Student: The target is a phage protein with this sequence: MELTFKDLKEKRTKLVEAQWNLQDKLQEKASELLREYSGSLDLTSREWTGSDGTRWPYVDIGIWEEEGKFFPVLIPQLNMDSRYHLNFVIATTLDDSPLTGGYRQGVSISLWYENSSFYAEVGSGDDVSRFSVSSQLGGFYQVCNAIKALISSSMDRAMPDIPAN

The starting design is a 65-residue minibinder: MEELLEELQRVARVYFLPASEYRPLERMWKALKNYPNSTEKDKEELRKAIEESAEKYEAINKALQ

Backbone model:
Amino acid sequence: MELTFKDLKEKRTKLVEAQWNLQDKLQEKASELLREYSGSLDLTSREWTGSDGTRWPYVDIGIWEEEGKFFPVLIPQLNMDSRYHLNFVIATTLDDSPLTGGYRQGVSISLWYENSSFYAEVGSGDDVSRFSVSSQLGGFYQVCNAIKALISSSMDRAMPDIPAN
Amino acid sequence: MEELLEELQRVARVYFLPASEYRPLERMWKALKNYPNSTEKDKEELRKAIEESAEKYEAINKALQ
Repeated sequence: MELTFKDLKEKRTKLVEAQWNLQDKLQEKASELLREYSGSLDLTSREWTGSDGTRWPYVDIGIWEEEGKFFPVLIPQLNMDSRYHLNFVIATTLDDSPLTGGYRQGVSISLWYENSSFYAEVGSGDDVSRFSVSSQLGGFYQVCNAIKALISSSMDRAMPDIPAN
Repeated sequence: MEELLEELQRVARVYFLPASEYRPLERMWKALKNYPNSTEKDKEELRKAIEESAEKYEAINKALQ
């Protein structure tokens, strides 16, 4: 049977619906990761307050903009790339001082499904770790530890040599 | 009304709301903003829905430790 315009249009409609469904599933996974990561930090509050009274999250989600600047977005604003990977940045506040605070360290994350298995990738460039992630509660444990390890090692590498005496 | 949007966005950032939680609340906000006869009771319903979403995810986070 030959394909008609109606057949092609219906196939495109199903494709678009499948893409939206997949993006929603990946966004749900991003939400789960952010909750597990934030919970693993043992924070007494989710927010800190700047000197002007503005409240800021300790853990935020966003993307890298030009010049490698972190730009916060909401999870529903994230989009898959052409490989059906959801790519984003988790930013962790490391200085919550009211007068000098606001330093945040970003870590790149990629989430995707492959052959019904779920994967996460932490980091970018030469410092990248990939994980097969369980759907069970706590399945992001290794991912959360990898995020913390990258933040910790980045500070180790930045540590200046202190002259003796 | 802008205060309610700011609170919704704050809750969405702080609690990492997925689209399934965020978009229904955003639609409620848009409907109220664009309806000239919206009441204080309607606004209070939205405020409570935002608070309920925050409470739901606070409980989930505490169960995660």

How does it sit on the target?

Tutor: Every structure and outcome here is a computed prediction, untested by experiment. The binder's first helix lies against target R46, E47, P57 and L74, with R13 forming a salt bridge to target D60. In the loop that follows, F16 nestles among target L34, R35, S38 and V59. The second helix meets target E28, L74 and P76, and the third meets target R35, R46 and L137.

Student: After E7Q+R23L, does the binder bind the target more or less avidly?

Tutor: Far less avidly, the prediction says. E7, in the first helix, only grazes target R55, while R23, in the second, hydrogen-bonds to the backbone of target P76. Neither replacement keeps a steady contact, and binder E58 loses its salt bridge to target R46. Leucine's side chain cannot hydrogen-bond, so R23L is the likelier cause, but the substitutions come together. The starting design remains the baseline.

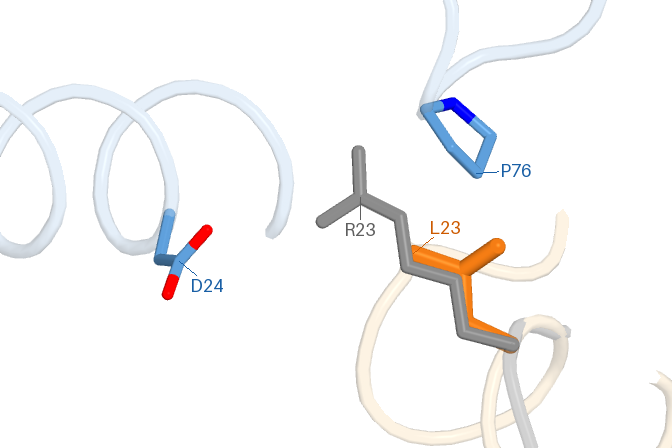
R23L beside target D24 and P76, with the old side chain gray, the new one orange and target residues blue. Here and below, any dashes link polar atoms that lie close in one sampled model; the discussion ignores those that don't recur across predictions.

Student: Could E58K give the binder a tighter hold on the target?

Tutor: No, a looser hold is predicted. E58, in the third helix, pairs with target R46, whereas lysine finds no lasting partner. Turning a negative charge positive beside an arginine probably explains the loss, so E58 stays.

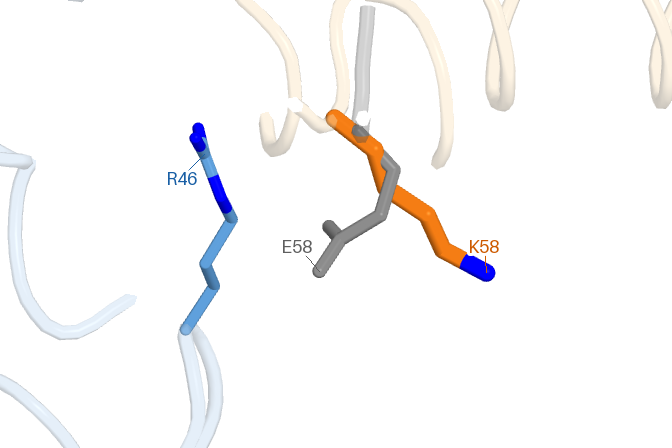
E58K with target R46.

Student: Evaluate A19P: better binder, worse binder, or equivalent?

Tutor: Better binder, as modelled. At the start of the second helix, alanine touches target P76, while proline rests against target D24, Q27 and E28. Binder S20 and R23 gain hydrogen bonds to target E28 and Q27, and Q9 reaches target L74, though R10 stops packing against target E47. Proline suits a helix's first turn and may steady this one against the target. This mutant becomes the baseline.

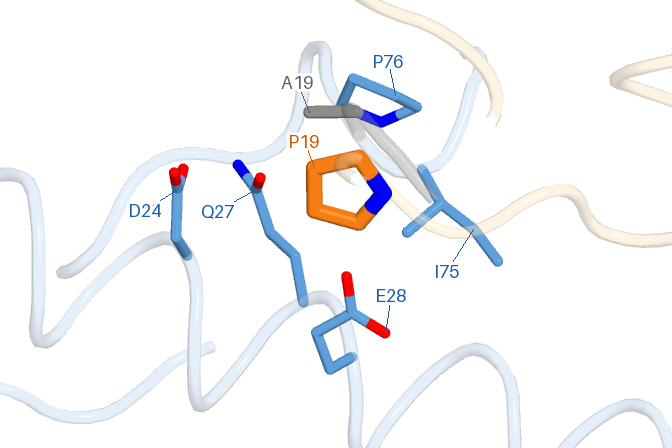
A19P among target D24, Q27, E28, I75 and P76.

Student: Is the L17E mutant a poorer binder than the baseline?

Tutor: Yes, it is predicted to be far poorer. L17, in the loop, only brushes target S31, I75 and P76, yet with glutamate the binder has no reliable placement. Such light contacts hardly explain that. Perhaps leucine supports the loop's shape, or a charge is unwelcome near those nonpolar residues. L17 stays.

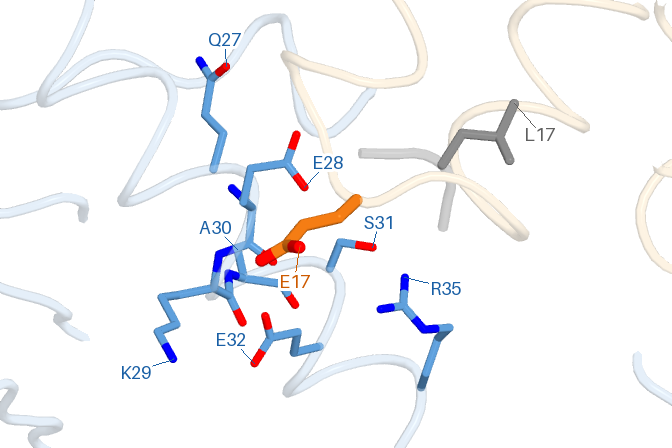
L17E laid onto the baseline's pose, near target E28, S31 and R35.

Student: Judge the P18N mutant: does binding drop?

Tutor: Yes, predicted binding drops sharply. P18 sits in the loop against target E28 and S31, and with asparagine the binder's position becomes uncertain. Proline restricts the backbone, so a more flexible residue may let the loop slip out of shape. P18 is kept.

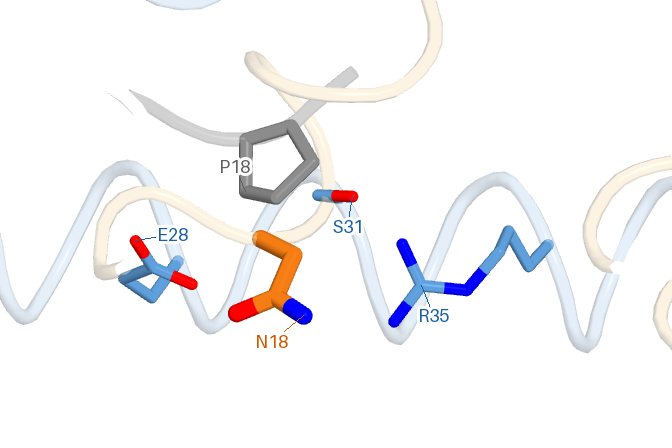
P18N placed on the baseline's pose, with target E28, S31 and R35.

Student: With F16L+L64M, is binding more or less avid?

Tutor: Less avid, going by the prediction. Leucine at 16 keeps target L34 and R35 but loses S38 and V59, and its backbone hydrogen bond moves from target S31 to R35. Near the end of the third helix, methionine keeps target R35 but loses L137. Binder P18 also leaves target E28 and S31. Leucine may fill the site less well than a flat ring, though neither substitution is isolated. Both are dropped.

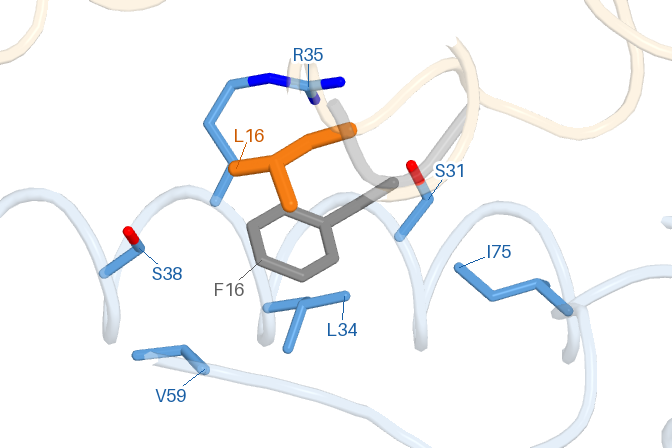
F16L among target S31, L34, R35, S38 and V59.

Student: Could R10H tighten the hold?

Tutor: Yes, a tighter hold is expected. In the first helix, arginine's salt bridge to target E47 gives way to a hydrogen bond from histidine. Binder R13 now packs against target D60, and P19 against target P76. A shorter, mostly neutral side chain may satisfy E47 while letting the helix settle better. R10H joins A19P in the baseline.

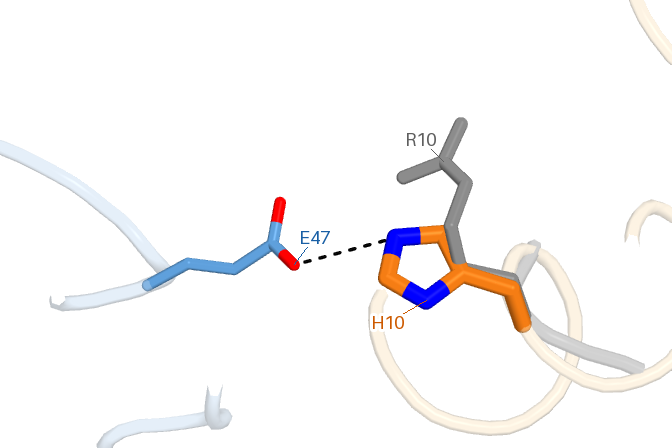
R10H with target E47.

Student: How does Y57E+N61A rate: better, worse, or equivalent?

Tutor: Better, by prediction. Both positions lie in the third helix. Tyrosine at 57 leans on target R35, and glutamate keeps that contact while adding a salt bridge. Asparagine at 61 lies against target R46, which alanine scarcely reaches, and binder P19 leaves target P76. The new charge pair may help, as may alanine's preference for helices, but the credit cannot be divided. Both enter the baseline.

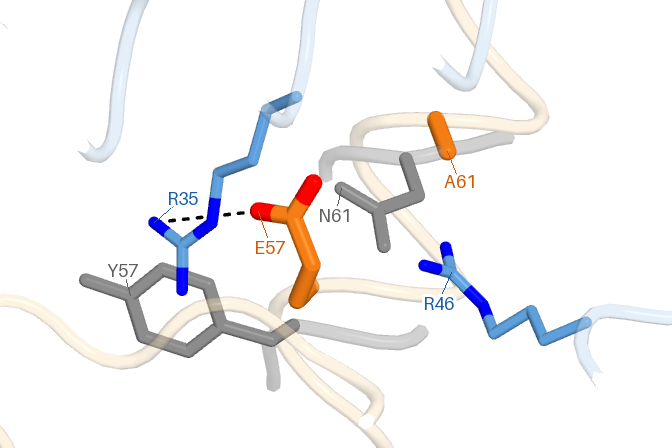
Y57E+N61A with target R35 and R46.

Student: Does F16H+E57F make a poorer binder than that baseline?

Tutor: No, the predicted binding is about equivalent. Histidine at 16 preserves most of phenylalanine's contacts and hydrogen-bonds to target S38. Phenylalanine at 57 still lies against target R35, without the salt bridge. Elsewhere, some contacts come and others go. The bridge therefore looks dispensable, at least in this combination. The baseline is unchanged.

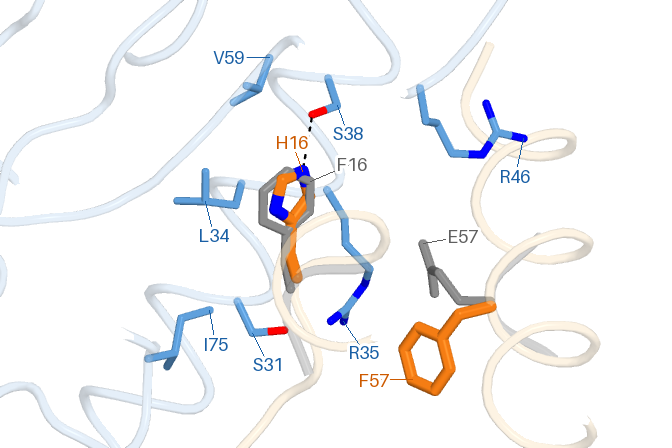
F16H+E57F with target S31, L34, R35, S38, R46 and V59.

Student: Does binding drop with P19K?

Tutor: Yes, it drops in the prediction. Lysine forms a salt bridge with target D24 and touches P76, but gives up proline's contacts with target Q27 and E28. Binder R23 loses the salt bridge it has with D24 in the baseline, and S20 its backbone hydrogen bond to E28. Lysine seems to take over a neighbour's partner while sacrificing proline's fit, so P19 stays.

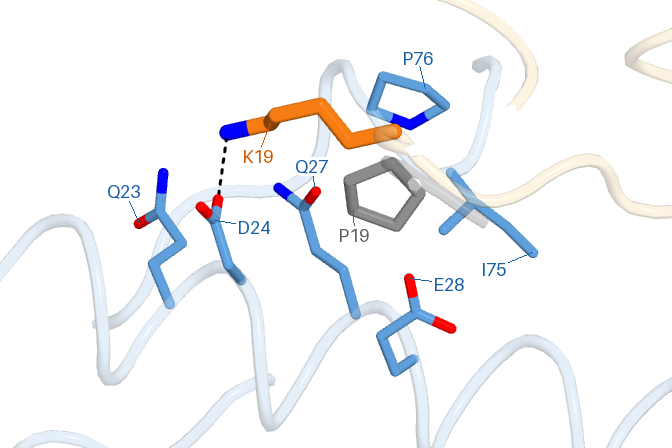
P19K near target D24, Q27, E28 and P76.

Student: After L64I, does the binder bind more or less avidly?

Tutor: Apparently neither; predicted binding looks unchanged. Leucine touches target L137, while isoleucine, which branches closer to the backbone, makes no steady contact. That contact seems to contribute little, which also points tentatively to F16L as the trouble in F16L+L64M. The baseline keeps L64.

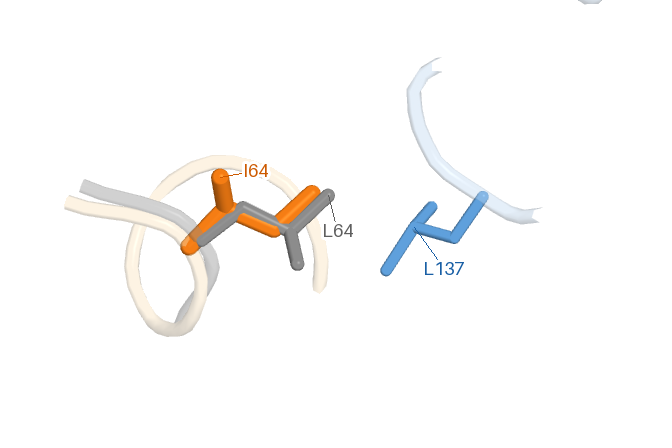
L64I with target L137.

Student: Could Y15F give a tighter hold?

Tutor: No, the modelled hold stays similar. At the end of the first helix, either ring lies against target R46, although the baseline's backbone hydrogen bond from position 15 to target R35 disappears. Tyrosine's hydroxyl appears unnecessary, but removing it gains nothing, so Y15 remains.

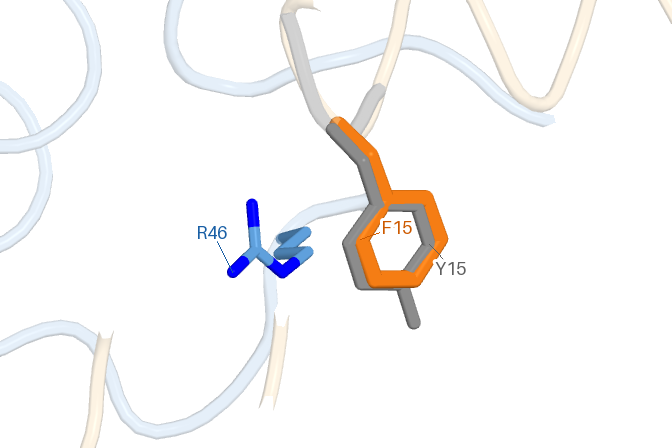
Y15F with target R46.

Student: Is F16H on its own better, worse, or equivalent?

Tutor: Equivalent, as computed. Histidine keeps the backbone hydrogen bond to target S31 and the packing with L34 and V59. It loses R35 and S38 but hydrogen-bonds to the backbone of V59. A flat ring seems to suit this site even when polar. The result also suggests that E57F costs little in the earlier pair. F16 is retained.

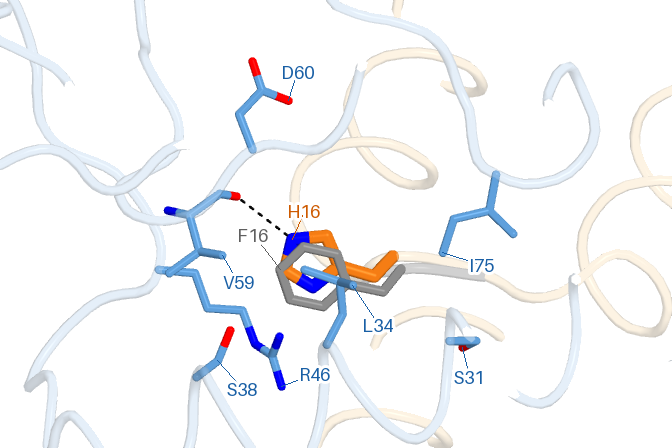
F16H among target S31, L34, S38 and V59.

Student: Is the E21L+R23E mutant a poorer binder than the baseline?

Tutor: Yes, a much poorer one, by prediction. Both positions are in the second helix. Leucine at 21 abandons the salt bridge to target R35. Glutamate at 23 loses arginine's bonds to target D24 and Q27 and sets a negative charge near D24. Lost pairing and repulsion plausibly add up, though their shares are unknown. Neither is carried forward.

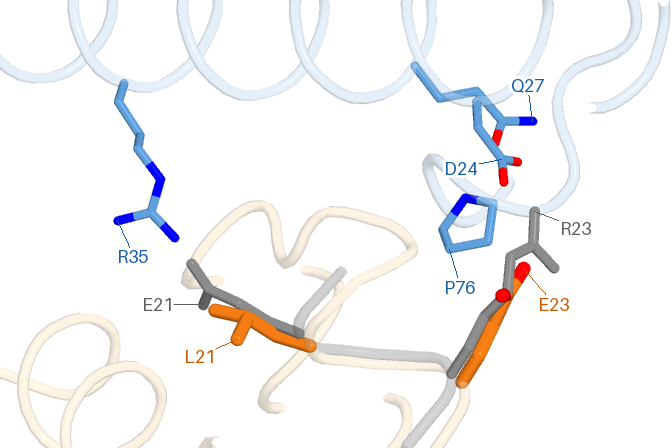
E21L+R23E with target D24, Q27, R35 and P76.

Student: Judge E57H: does binding drop?

Tutor: Yes, it is expected to drop. Histidine still lies against target R35, with a hydrogen bond replacing the salt bridge. Lost charge pairing cannot be the whole explanation, since phenylalanine appears tolerated here, and the contacts leave that difference unexplained. E57 stays.

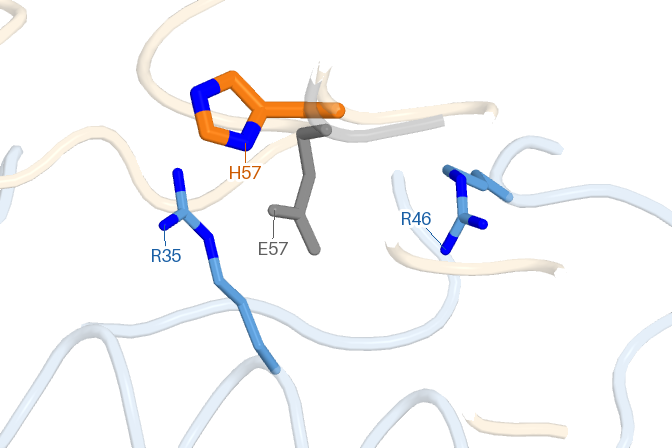
E57H with target R35 and R46.

Student: With R23P, is binding more or less avid?

Tutor: Far less avid in the prediction, with no dependable placement of the binder. Proline cannot reproduce arginine's bonds to target D24 and Q27, and beyond the first turn it may distort the helix. Every mutant replacing R23 fares badly, which suggests that its long, positive side chain matters. R23 is kept.

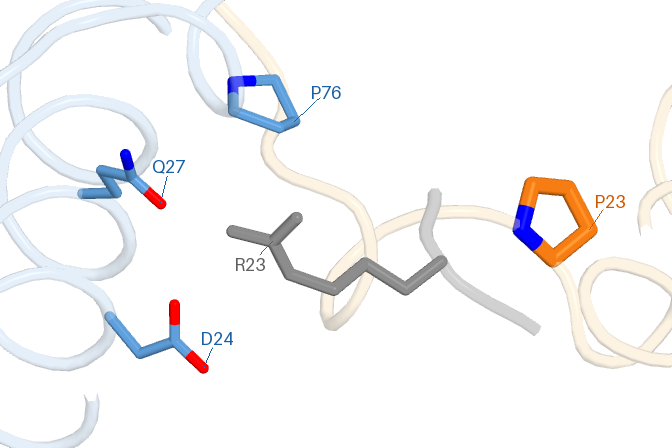
R23P overlaid on the baseline's pose, near target D24, Q27 and P76.

Student: Could Y15N tighten the hold?

Tutor: No, the computed hold is looser. Asparagine keeps the backbone hydrogen bond to target R35 and trades ring packing against target R46 for a hydrogen bond. R46 switches its salt bridge from binder E58 to E57, and binder R23 loses its bond to target Q27. Since phenylalanine is tolerated, an aromatic face against R46 is probably what counts. Y15 stays.

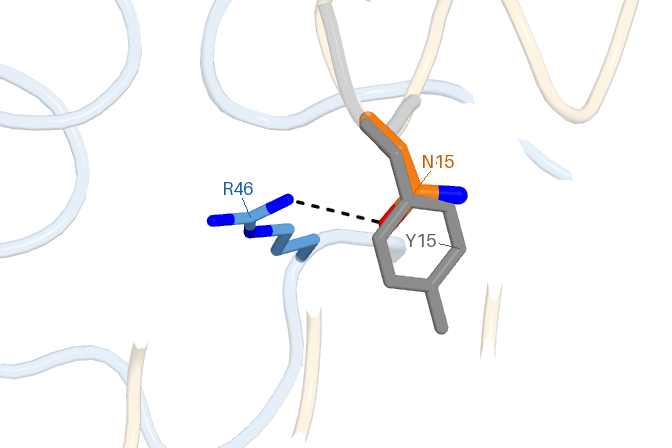
Y15N with target R46.

Student: Which design comes out best overall?

Tutor: The one carrying R10H+A19P+Y57E+N61A. It is predicted to bind far better than the start, with a confidently modelled interface.

Its sequence is: MEELLEELQHVARVYFLPPSEYRPLERMWKALKNYPNSTEKDKEELRKAIEESAEKEEAIAKALQ

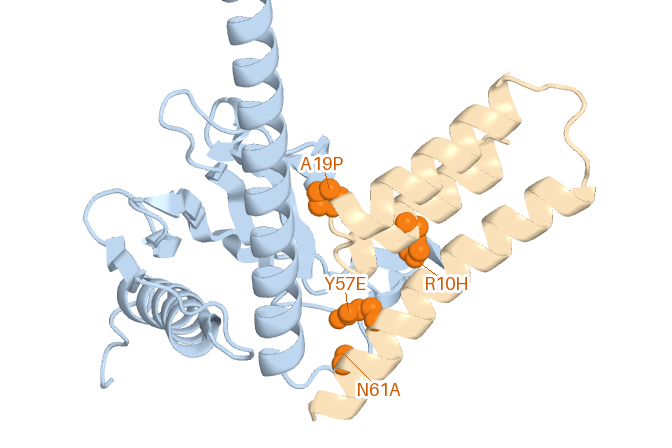
The whole final complex, with the target pale blue, the binder pale orange and side chains that differ from the start as orange spheres.

Student: So what does this target want from a binder?

Tutor: The predictions favor a well-shaped loop and turn, with rings at the centre and matching charges around them. Binder position 15 suits tyrosine or phenylalanine against target R46, and 16 suits phenylalanine or histidine beside target L34 and V59. Leucine at 17 and prolines at 18 and 19 appear to shape the stretch that meets target D24, Q27, E28 and S31.

Around this centre, they favor arginine at 23 for target D24 and Q27, glutamate at 58 for target R46, and histidine at 10 for target E47. Glutamate at 57 with alanine at 61 does well, although phenylalanine at 57 seems acceptable. E21, facing target R35, is worth keeping on less direct evidence, while position 64 looks more forgiving.

They argue against losing the rings at 15 or 16, replacing L17, either proline or R23, putting histidine at 57, and facing target D24 or R46 with a like charge. A new salt bridge is no guarantee of better predicted binding, especially when it comes at a neighbour's expense.